Fitting an antibody Fv to HypA

The site on hydrogenase maturation factor HypA from Bacteroidota poses a mixed chemical problem. Its helices expose greasy side chains, while neighboring loops present lysine, tyrosines and polar backbone. A binder has to cover the nonpolar surface and compensate the polar groups that it pulls away from water. All structures and binding effects here are computed, not measured.

Target: MHELSIVMSIIQIAEQQAATANAAIIEEIELDIGTLSGIEMNAFEFAWQQAVKYTQLQYAVKNINRITGKAMCLDCDTEFAIERYDDACPFCGAHLLNIIQGKELRVKSLLVS

Starting Fv: VH: QVQLQESGPGLVKPSETLSLTCTVSGFIDDFQFYHWVRQAPGKGLEWLGVITGSERTSYNTPFTSRLTISVDTSKNQFSLKLSSVTAADTAVYYCAREGDDSIAHWGQGTLVTVSS VL: EIVLTQSPDFQSVTPKEKVTITCRASQSVGRNLHWYQQKPDQSPKLLIKHASTLESGIPSRFSGSGSGTDFTLTINSLEAEDAATYYCQQNYRLPFTFGQGTKLEIK

Computed backbone of the complex, before any changes:
Amino acid sequence: MHELSIVMSIIQIAEQQAATANAAIIEEIELDIGTLSGIEMNAFEFAWQQAVKYTQLQYAVKNINRITGKAMCLDCDTEFAIERYDDACPFCGAHLLNIIQGKELRVKSLLVS
Amino acid sequence: QVQLQESGPGLVKPSETLSLTCTVSGFIDDFQFYHWVRQAPGKGLEWLGVITGSERTSYNTPFTSRLTISVDTSKNQFSLKLSSVTAADTAVYYCAREGDDSIAHWGQGTLVTVSS
Amino acid sequence: EIVLTQSPDFQSVTPKEKVTITCRASQSVGRNLHWYQQKPDQSPKLLIKHASTLESGIPSRFSGSGSGTDFTLTINSLEAEDAATYYCQQNYRLPFTFGQGTKLEIK
């Protein structure tokens, strides 16, 4: 499962950062997950619930910031929200777009103790 | 109905590697937890470590340098290797699987003796 | 590491009497405390999960109670087949740990 591999990578990063801080417990984790990241959120939540068992994240509060996709049309310089990479500019119909945000997949912050 | 069966040599020489395999009836699930537990003769139960079907592991602290747990999902097996054994490692070794967030399914156990 | 201390270490009991075994954790484990029965030359068998939930197939004379640090296993009317060693085990935090065991014998 693609989402399980992502969750396991997040757990590894978070536990490595906690170890660097000499912390035994992660109390909170904040994630940035873009709407263009290719992550199916129901699958992600299912994978998370299962994969955090017996980790330093098992009882952590998980906060997810969903970062909406935003693009700029390179033909008309208009910014607009997008949900898919192959969407056309709604103002001029061009497909030459610069993705400004929505690809994020990162651990934004940890609260440890 | 889950069944687990340990297999491997019953006698291992000191300083060598103890190697056991657990065969699981059915399939090894990516989200499921598979444990190794041992019991020295006349002593209590000692948790050694855990592996998931997705290969995530955790080991009991005294064993982190000597213990490797691995899984082969194509064979429905997970394995234990314990290096540099001594007489203190003589024990019955159990493989086990979780059910409902508890260790519910146990193999029959296999005695491994560490002796010259 | 969470240490589990059982009491008593050993008890000789007359059939049909009530037996109480305690388990104390060195720090809170919530309800992540489980009880196992092990008969001589056999694998451990799960009796009680999550402090008080009876595992399928286990006789109703067994019950468990407690949360946090203090837990109890009760056998309401001891039968001869209950002669065994009983272990508590926590899975709240790695590494998982077992109590030292309580051996019950029949008088």
């Amino acid at each position: 499962m693609h989402e399980l591999s992502i969750v396991m990578s997040i757990i590894q990063i978070a536990e490595q950062q906690a170890a660097t801080a000499n912390a035994a417990i992660i109390e909170e984790i904040e994630l940035d997950i873009g709407t263009l990241s290719g992550i199916e959120m129901n699958a992600f939540e299912f994978a998370w619930q299962q994969a955090v068992k017996y980790t330093q994240l098992q009882y952590a509060v998980k906060n997810i910031n969903r970062i909406t996709g935003k693009a700029m049309c390179l033909d008309c310089d208009t910014e607009f929200a997008i949900e898919r990479y192959d969407d056309a500019c709604p103002f001029c119909g061009a497909h030459l777009l610069n993705i400004i945000q929505g690809k994020e997949l990162r651990v934004k912050s940890l609260l440890v103790s | 109905q889950v069944q687990l069966q340990e297999s491997g040599p019953g006698l291992v020489k000191p300083s060598e590697t103890l190697s056991l395999t657990c065969t699981v009836s059915g399939f090894i699930d990516d989200f499921q937890f598979y444990h190794w537990v041992r019991q020295a003769p006349g002593k209590g139960l000692e948790w050694l470590g855990v592996i998931t079907g997705s290969e995530r592991t955790s080991y009991n602290t005294p064993f982190t340098s000597r213990l490797t747990i691995s899984v082969d999902t194509s064979k429905n097996q997970f394995s234990l290797k314990l290096s540099s054994v001594t007489a203190a490692d003589t024990a019955v070794y159990y493989c086990a699987r979780e059910g409902d967030d508890s260790i519910a399914h146990w193999g029959q156990g296999t005695l491994v003796t560490v002796s010259s | 590491e969470i240490v589990l201390t059982q009491s008593p270490d050993f008890q000789s009991v007359t059939p049909k009497e009530k037996v109480t075994i305690t388990c104390r954790a060195s720090q809170s484990v919530g309800r992540n405390l489980h009880w196992y029965q092990q008969k001589p030359d056999q694998s451990p068998k799960l009796l009680i999960k999550h402090a008080s939930t009876l595992e399928s197939g286990i006789p109703s004379r067994f019950s468990g109670s407690g949360s946090g640090t203090d837990f109890t296993l009760t056998i309401n009317s001891l039968e001869a087949e209950d002669a065994a060693t009983y272990y508590c085990q926590q899975n709240y935090r790695l590494p998982f740990t077992f109590g030292q065991g309580t051996k019950l014998e029949i008088k």

Numbering runs sequentially along each chain, and binder residues are marked VH or VL. Each candidate is built on and compared with the template, the best design so far.

VH F31→L + VL Y92→S is predicted to be harmful. In the template, VH F31 in CDR-H1 rests against target M1, L4, F46 and Q50, and VL Y92 in CDR-L3 lies against target Y59. The candidate has no reliable modelled placement, so the loss of broad aromatic surfaces is only a likely explanation.

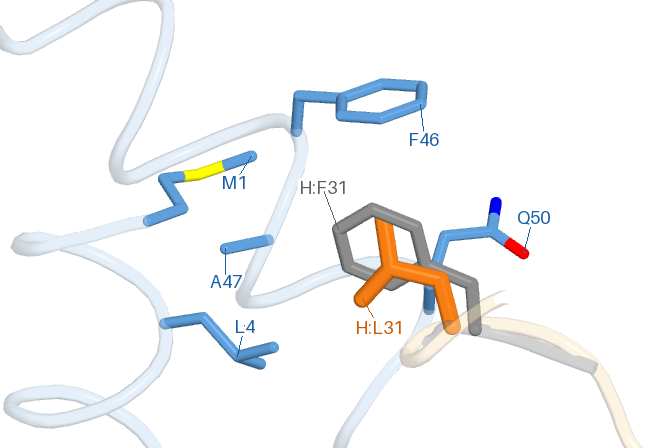
VH F31→L near target M1, L4, F46 and Q50, with the old side chain gray, the new one orange and target residues blue. In every panel, a dashed line is a polar contact in that particular model; some don't hold up in repeat predictions, and the text doesn't count them.

VH F33→Q + VH S54→I + VH D101→H gives a large predicted loss. It removes the VH F33 ring from target K53 and Y54, gives up the CDR-H3 salt bridge from VH D101 to that lysine, and enlarges a CDR-H2 serine that grazes target L4 and M8. Where the replacements would sit is uncertain.

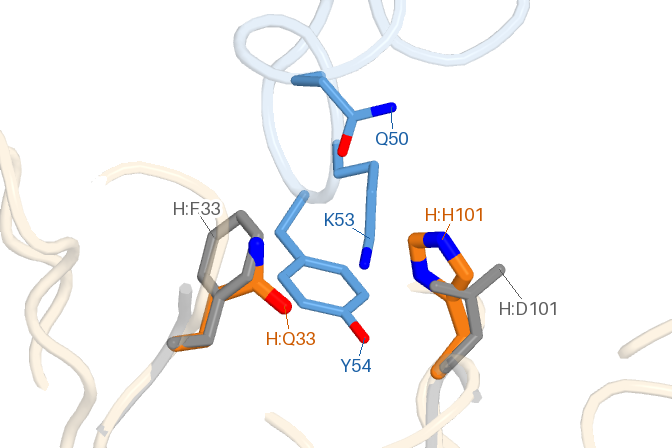
VH D101→H + VH F33→Q overlaid on the template pose, near target Q50, K53 and Y54.

For VH F31→M + VH D101→E, the predicted effect is negative. Methionine stays nonpolar and glutamate keeps the charge that pairs with target K53, yet no dependable complex emerges. Shape and reach may matter as well as chemical class.

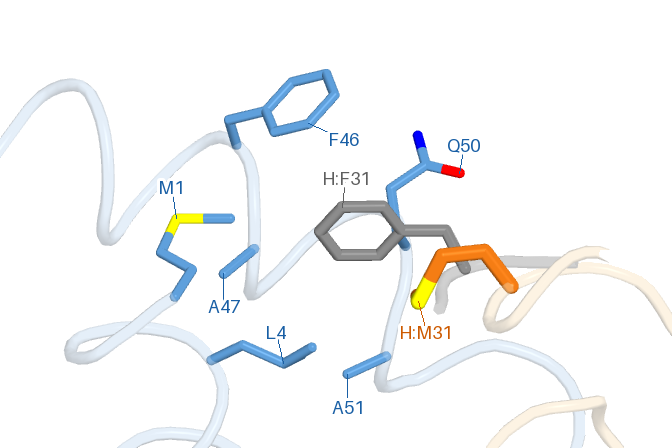
VH F31→M among target M1, L4, F46, A47, Q50 and A51.

VH F31→Y + VH R56→Y + VH E98→D is predicted to be very harmful. In the template, VH R56 in CDR-H2 hydrogen-bonds to the backbone of target A51 and K53. VH E98 in CDR-H3 forms a salt bridge with target K53 and a hydrogen bond with target Y54. Disrupting this network could explain the result, but the candidate's placement is unresolved.

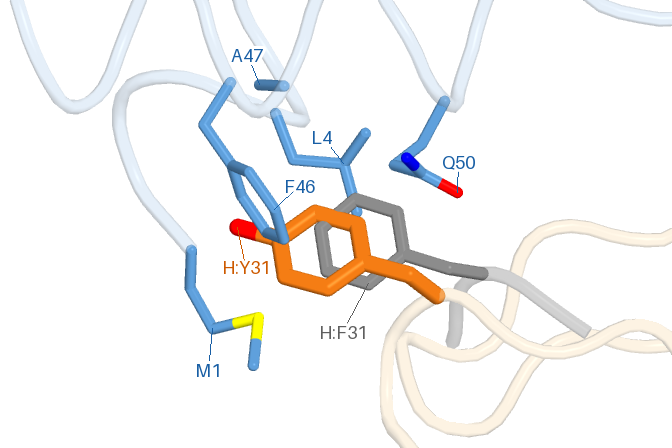
VH F31→Y beside target M1, L4, F46, A47 and Q50.

A large predicted loss follows VH E98→Y + VL R93→F. Rings replace both an acid paired with target K53 and an arginine that leans on target I25. The new contacts cannot be read with confidence, though a neutral tyrosine cannot supply the salt bridge.

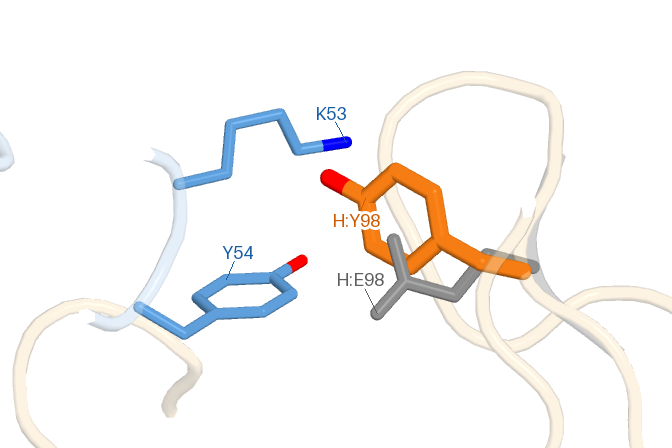
VH E98→Y overlaid on the template pose, with target K53 and Y54.

With VH F31→Y + VH F33→H + VL N91→D, the predicted effect is strongly negative. Both VH F33 and VL N91 touch target Y54 in the template, and the asparagine also hydrogen-bonds to it. A more polar ring and an added charge may suit that environment poorly, although no trustworthy pose confirms this.

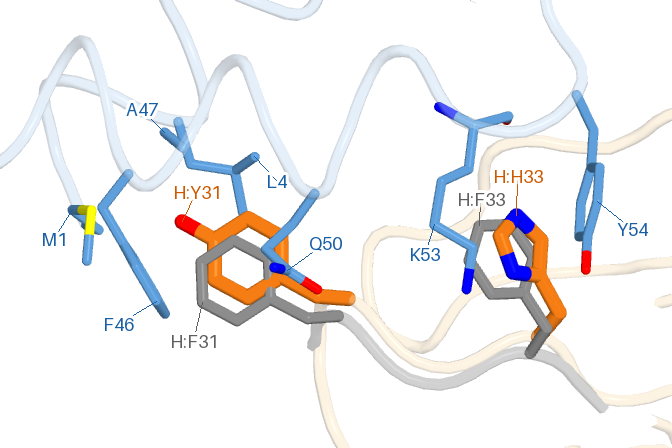
VH F31→Y + VH F33→H overlaid on the template pose, near target L4, F46, K53 and Y54.

VH F31→Y + VH S54→A is predicted to be helpful, and this candidate becomes the template. VH Y31 keeps an aromatic ring against target L4, F46 and Q50, trading M1 for A47. VH A54 settles against target M8, which serine only brushed, plausibly because a methyl group suits methionine better than a hydroxyl does. Elsewhere, VH D30 gains contact with target L4, while VH E98 loses its salt bridge. The earlier losses involving VH Y31 may therefore stem from the accompanying changes.

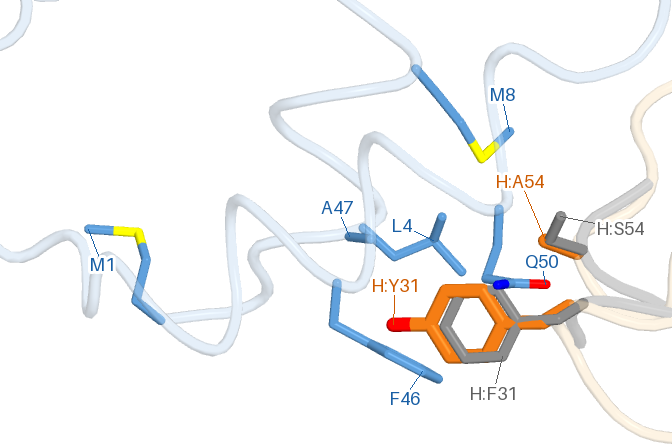
VH F31→Y + VH S54→A with target L4, M8, F46, A47 and Q50.

VH E98→Y + VL L94→M brings a large predicted loss. Both original side chains touch target Y54, and the glutamate hydrogen-bonds to it. The candidate cannot be placed reliably. Since this template already lacks the VH E98 salt bridge, the fit around target Y54 may matter in itself.

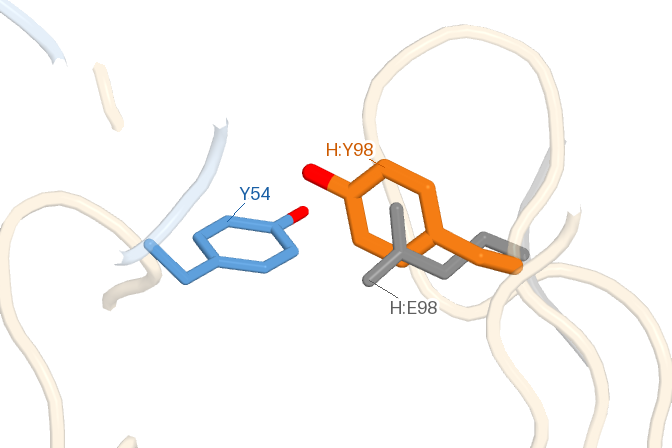
VH E98→Y overlaid on the template pose beside target Y54.

The predicted effect of VH F33→W + VL L94→R is negative. Tryptophan still covers target K53 and Y54, while arginine exchanges leucine's nonpolar contact with that tyrosine for a hydrogen bond to its backbone. VH E98 regains its salt bridge, and VH R56 reaches target M8 but releases the backbone of target K53. The new interactions apparently do not repay those surrendered.

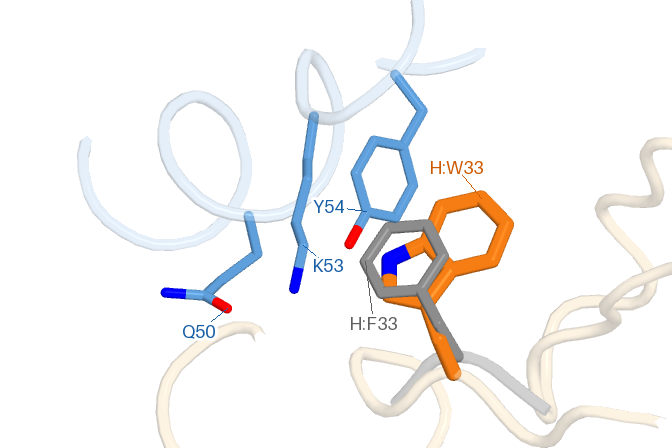
VH F33→W next to target Q50, K53 and Y54.

VH R56→Y + VL R93→F is predicted to be harmful. VH Y56 lies against target M8 and T55, without arginine's hydrogen bonds to the target backbone. The contact at VL 93 moves from target I25 to Y59, and VL Y92 gains a backbone hydrogen bond with target Q58. The missing VH R56 bonds are a plausible cost.

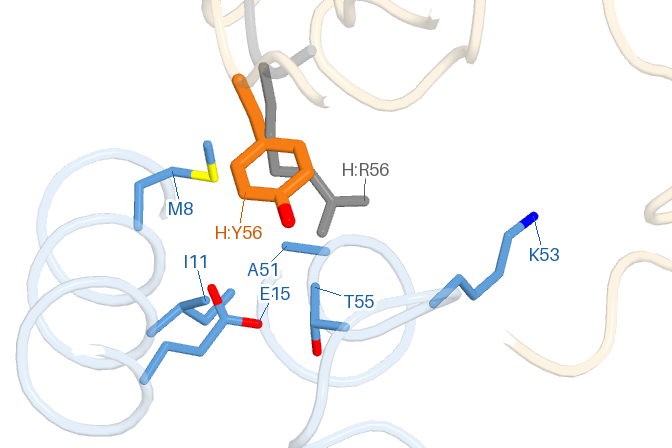
VH R56→Y with target M8, A51, K53 and T55.

For VH Y31→L + VH E98→M, the predicted loss is large. The ring against target L4, F46, A47 and Q50 disappears, as does the carboxylate that bonds to target Y54. No convincing pose results, which suggests that nonpolar bulk alone cannot replace the pair.

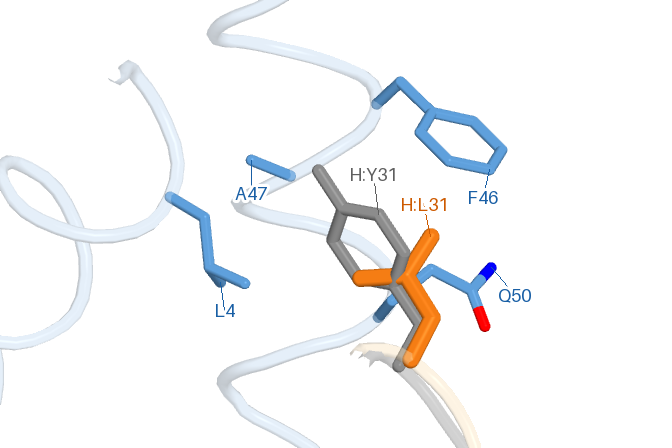
VH Y31→L overlaid on the template pose, near target L4, F46, A47 and Q50.

VH A54→V + VH D101→Y + VL L94→Y has a strongly negative predicted effect. The side chains facing target M8, K53 and Y54 all grow, and the aspartate's salt bridge is forfeited. Crowding or lost charge could be responsible, but the bound geometry remains unsettled.

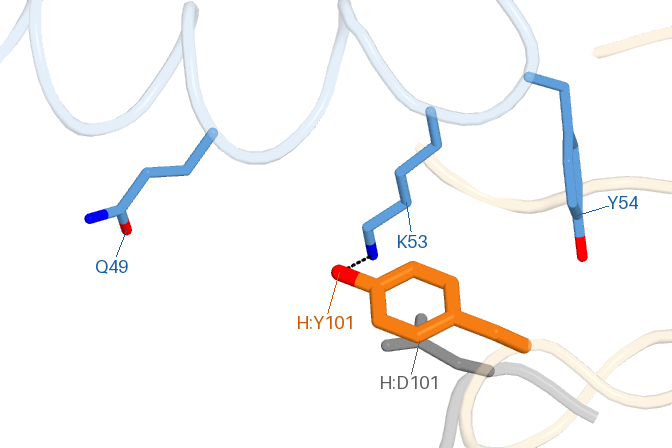
VH D101→Y near target Q49, K53 and Y54.

VH D30→V + VL F96→L yields a predicted gain, and both changes enter the template. In CDR-H1, valine touches target M1 as well as L4, putting a nonpolar group where an acid faced greasy side chains. In CDR-L3, leucine preserves the contact with target Y54. The salt bridge between VH E98 and target K53 also returns, so the gain has several possible sources.

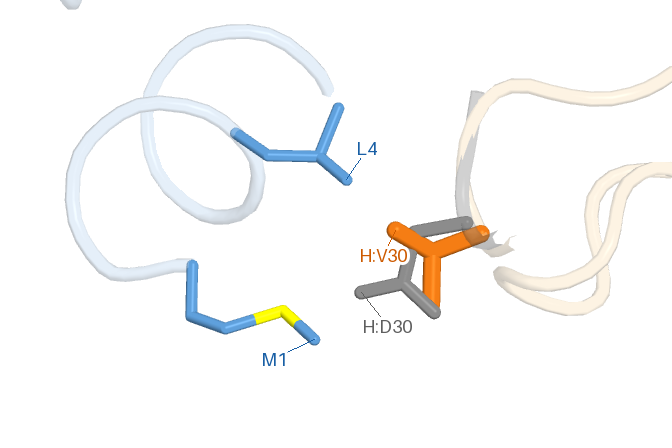
VH D30→V beside target M1 and L4.

VH F33→Y + VH E98→D is predicted to be very harmful. VH Y33 keeps the ring contacts and adds hydrogen bonds to the backbone of target Q50, A51 and K53. VH D98 still bonds to target Y54 but makes no salt bridge with K53. Hydrogen bonds from VL N91 to target Y54 and from the VL Y92 backbone to target Y59 also vanish. Aspartate, one methylene shorter, may be unable to hold this network together.

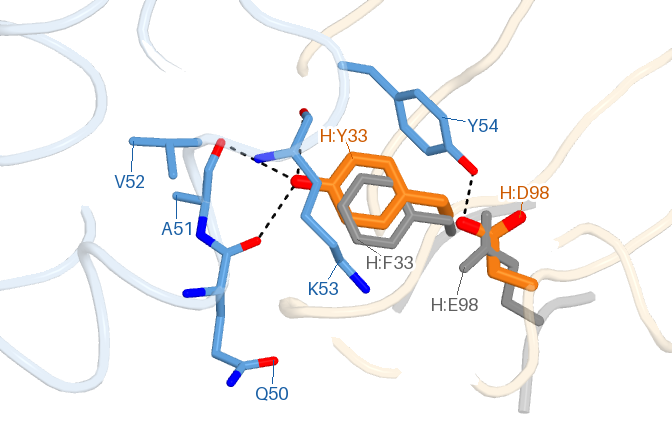
VH F33→Y + VH E98→D along target Q50 through Y54.

For VH F33→Y + VH T52→F + VL N32→H, the predicted effect is positive, and the template takes all three. VH Y33 adds hydrogen bonds to the backbone of target Q50 and K53. Where threonine had no stable contact, VH F52 in CDR-H2 spans target L4, M8, Q50 and A51, probably burying more helical surface. VH E55 takes over from VH A54 against target M8. VL H32 in CDR-L1 only skims target Y59, like the template's asparagine. No single change earns the credit, but VH Y33 is tolerated here, which points to VH D98 in the preceding loss.

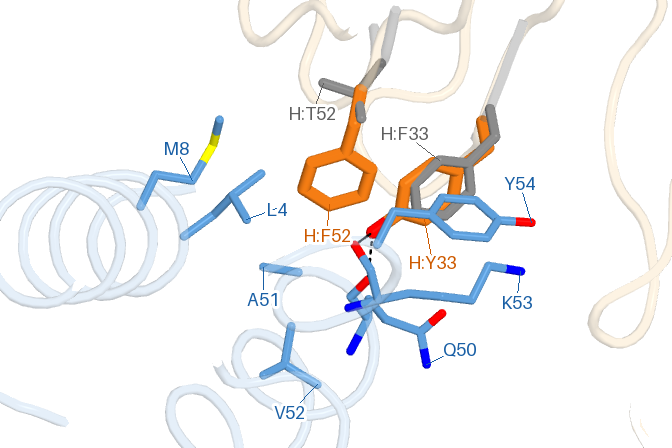
VH F33→Y + VH T52→F with target L4, M8 and Q50 through Y54.

A predicted loss accompanies VL Y92→W + VL L94→F. Tryptophan stays against target Y59 but loses the backbone hydrogen bond, and phenylalanine fails to maintain leucine's contact with target Y54. The larger side chains seem to fit this loop less well.

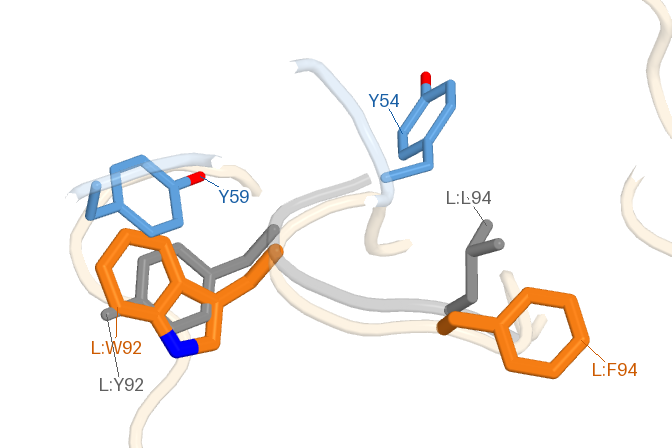
VL Y92→W + VL L94→F near target Y54 and Y59.

The best design carries VH D30→V + VH F31→Y + VH F33→Y + VH T52→F + VH S54→A + VL N32→H + VL F96→L. It shows a large predicted gain over the start, with a confidently modelled interface.

Final Fv: VH: QVQLQESGPGLVKPSETLSLTCTVSGFIDVYQYYHWVRQAPGKGLEWLGVIFGAERTSYNTPFTSRLTISVDTSKNQFSLKLSSVTAADTAVYYCAREGDDSIAHWGQGTLVTVSS VL: EIVLTQSPDFQSVTPKEKVTITCRASQSVGRHLHWYQQKPDQSPKLLIKHASTLESGIPSRFSGSGSGTDFTLTINSLEAEDAATYYCQQNYRLPLTFGQGTKLEIK

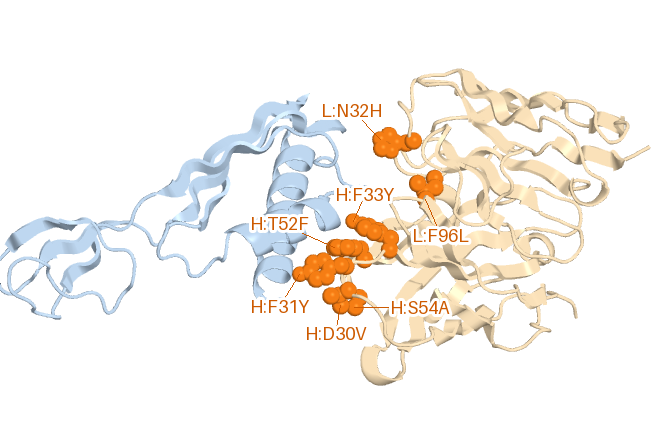
The whole final complex, with the target pale blue, the binder pale orange and side chains that differ from the start as orange spheres.

The predictions favor nonpolar cover over the target helices around L4, M8 and F46, using valine at VH 30 and aromatic rings at VH 31 and VH 52, with a small residue at VH 54. They favor hydrogen-bond donors, VH Y33 and VH R56, toward the backbone of target Q50, A51 and K53, and the acids VH E98 and VH D101 toward that lysine's charge. Target Y54 is best served by hydrogen bonds from VH E98 and VL N91, enclosed by VH Y33 and leucines at VL 94 and VL 96, while VL Y92 holds target Y59.

Because the changes come in groups, advice on single positions is inferred. The predictions argue most strongly against replacing VH E98, even with aspartate. They also disfavor replacing VH R56 or VH D101, removing the ring at VH 31, putting glutamine or histidine at VH 33, and placing longer or bulkier side chains at VL 94.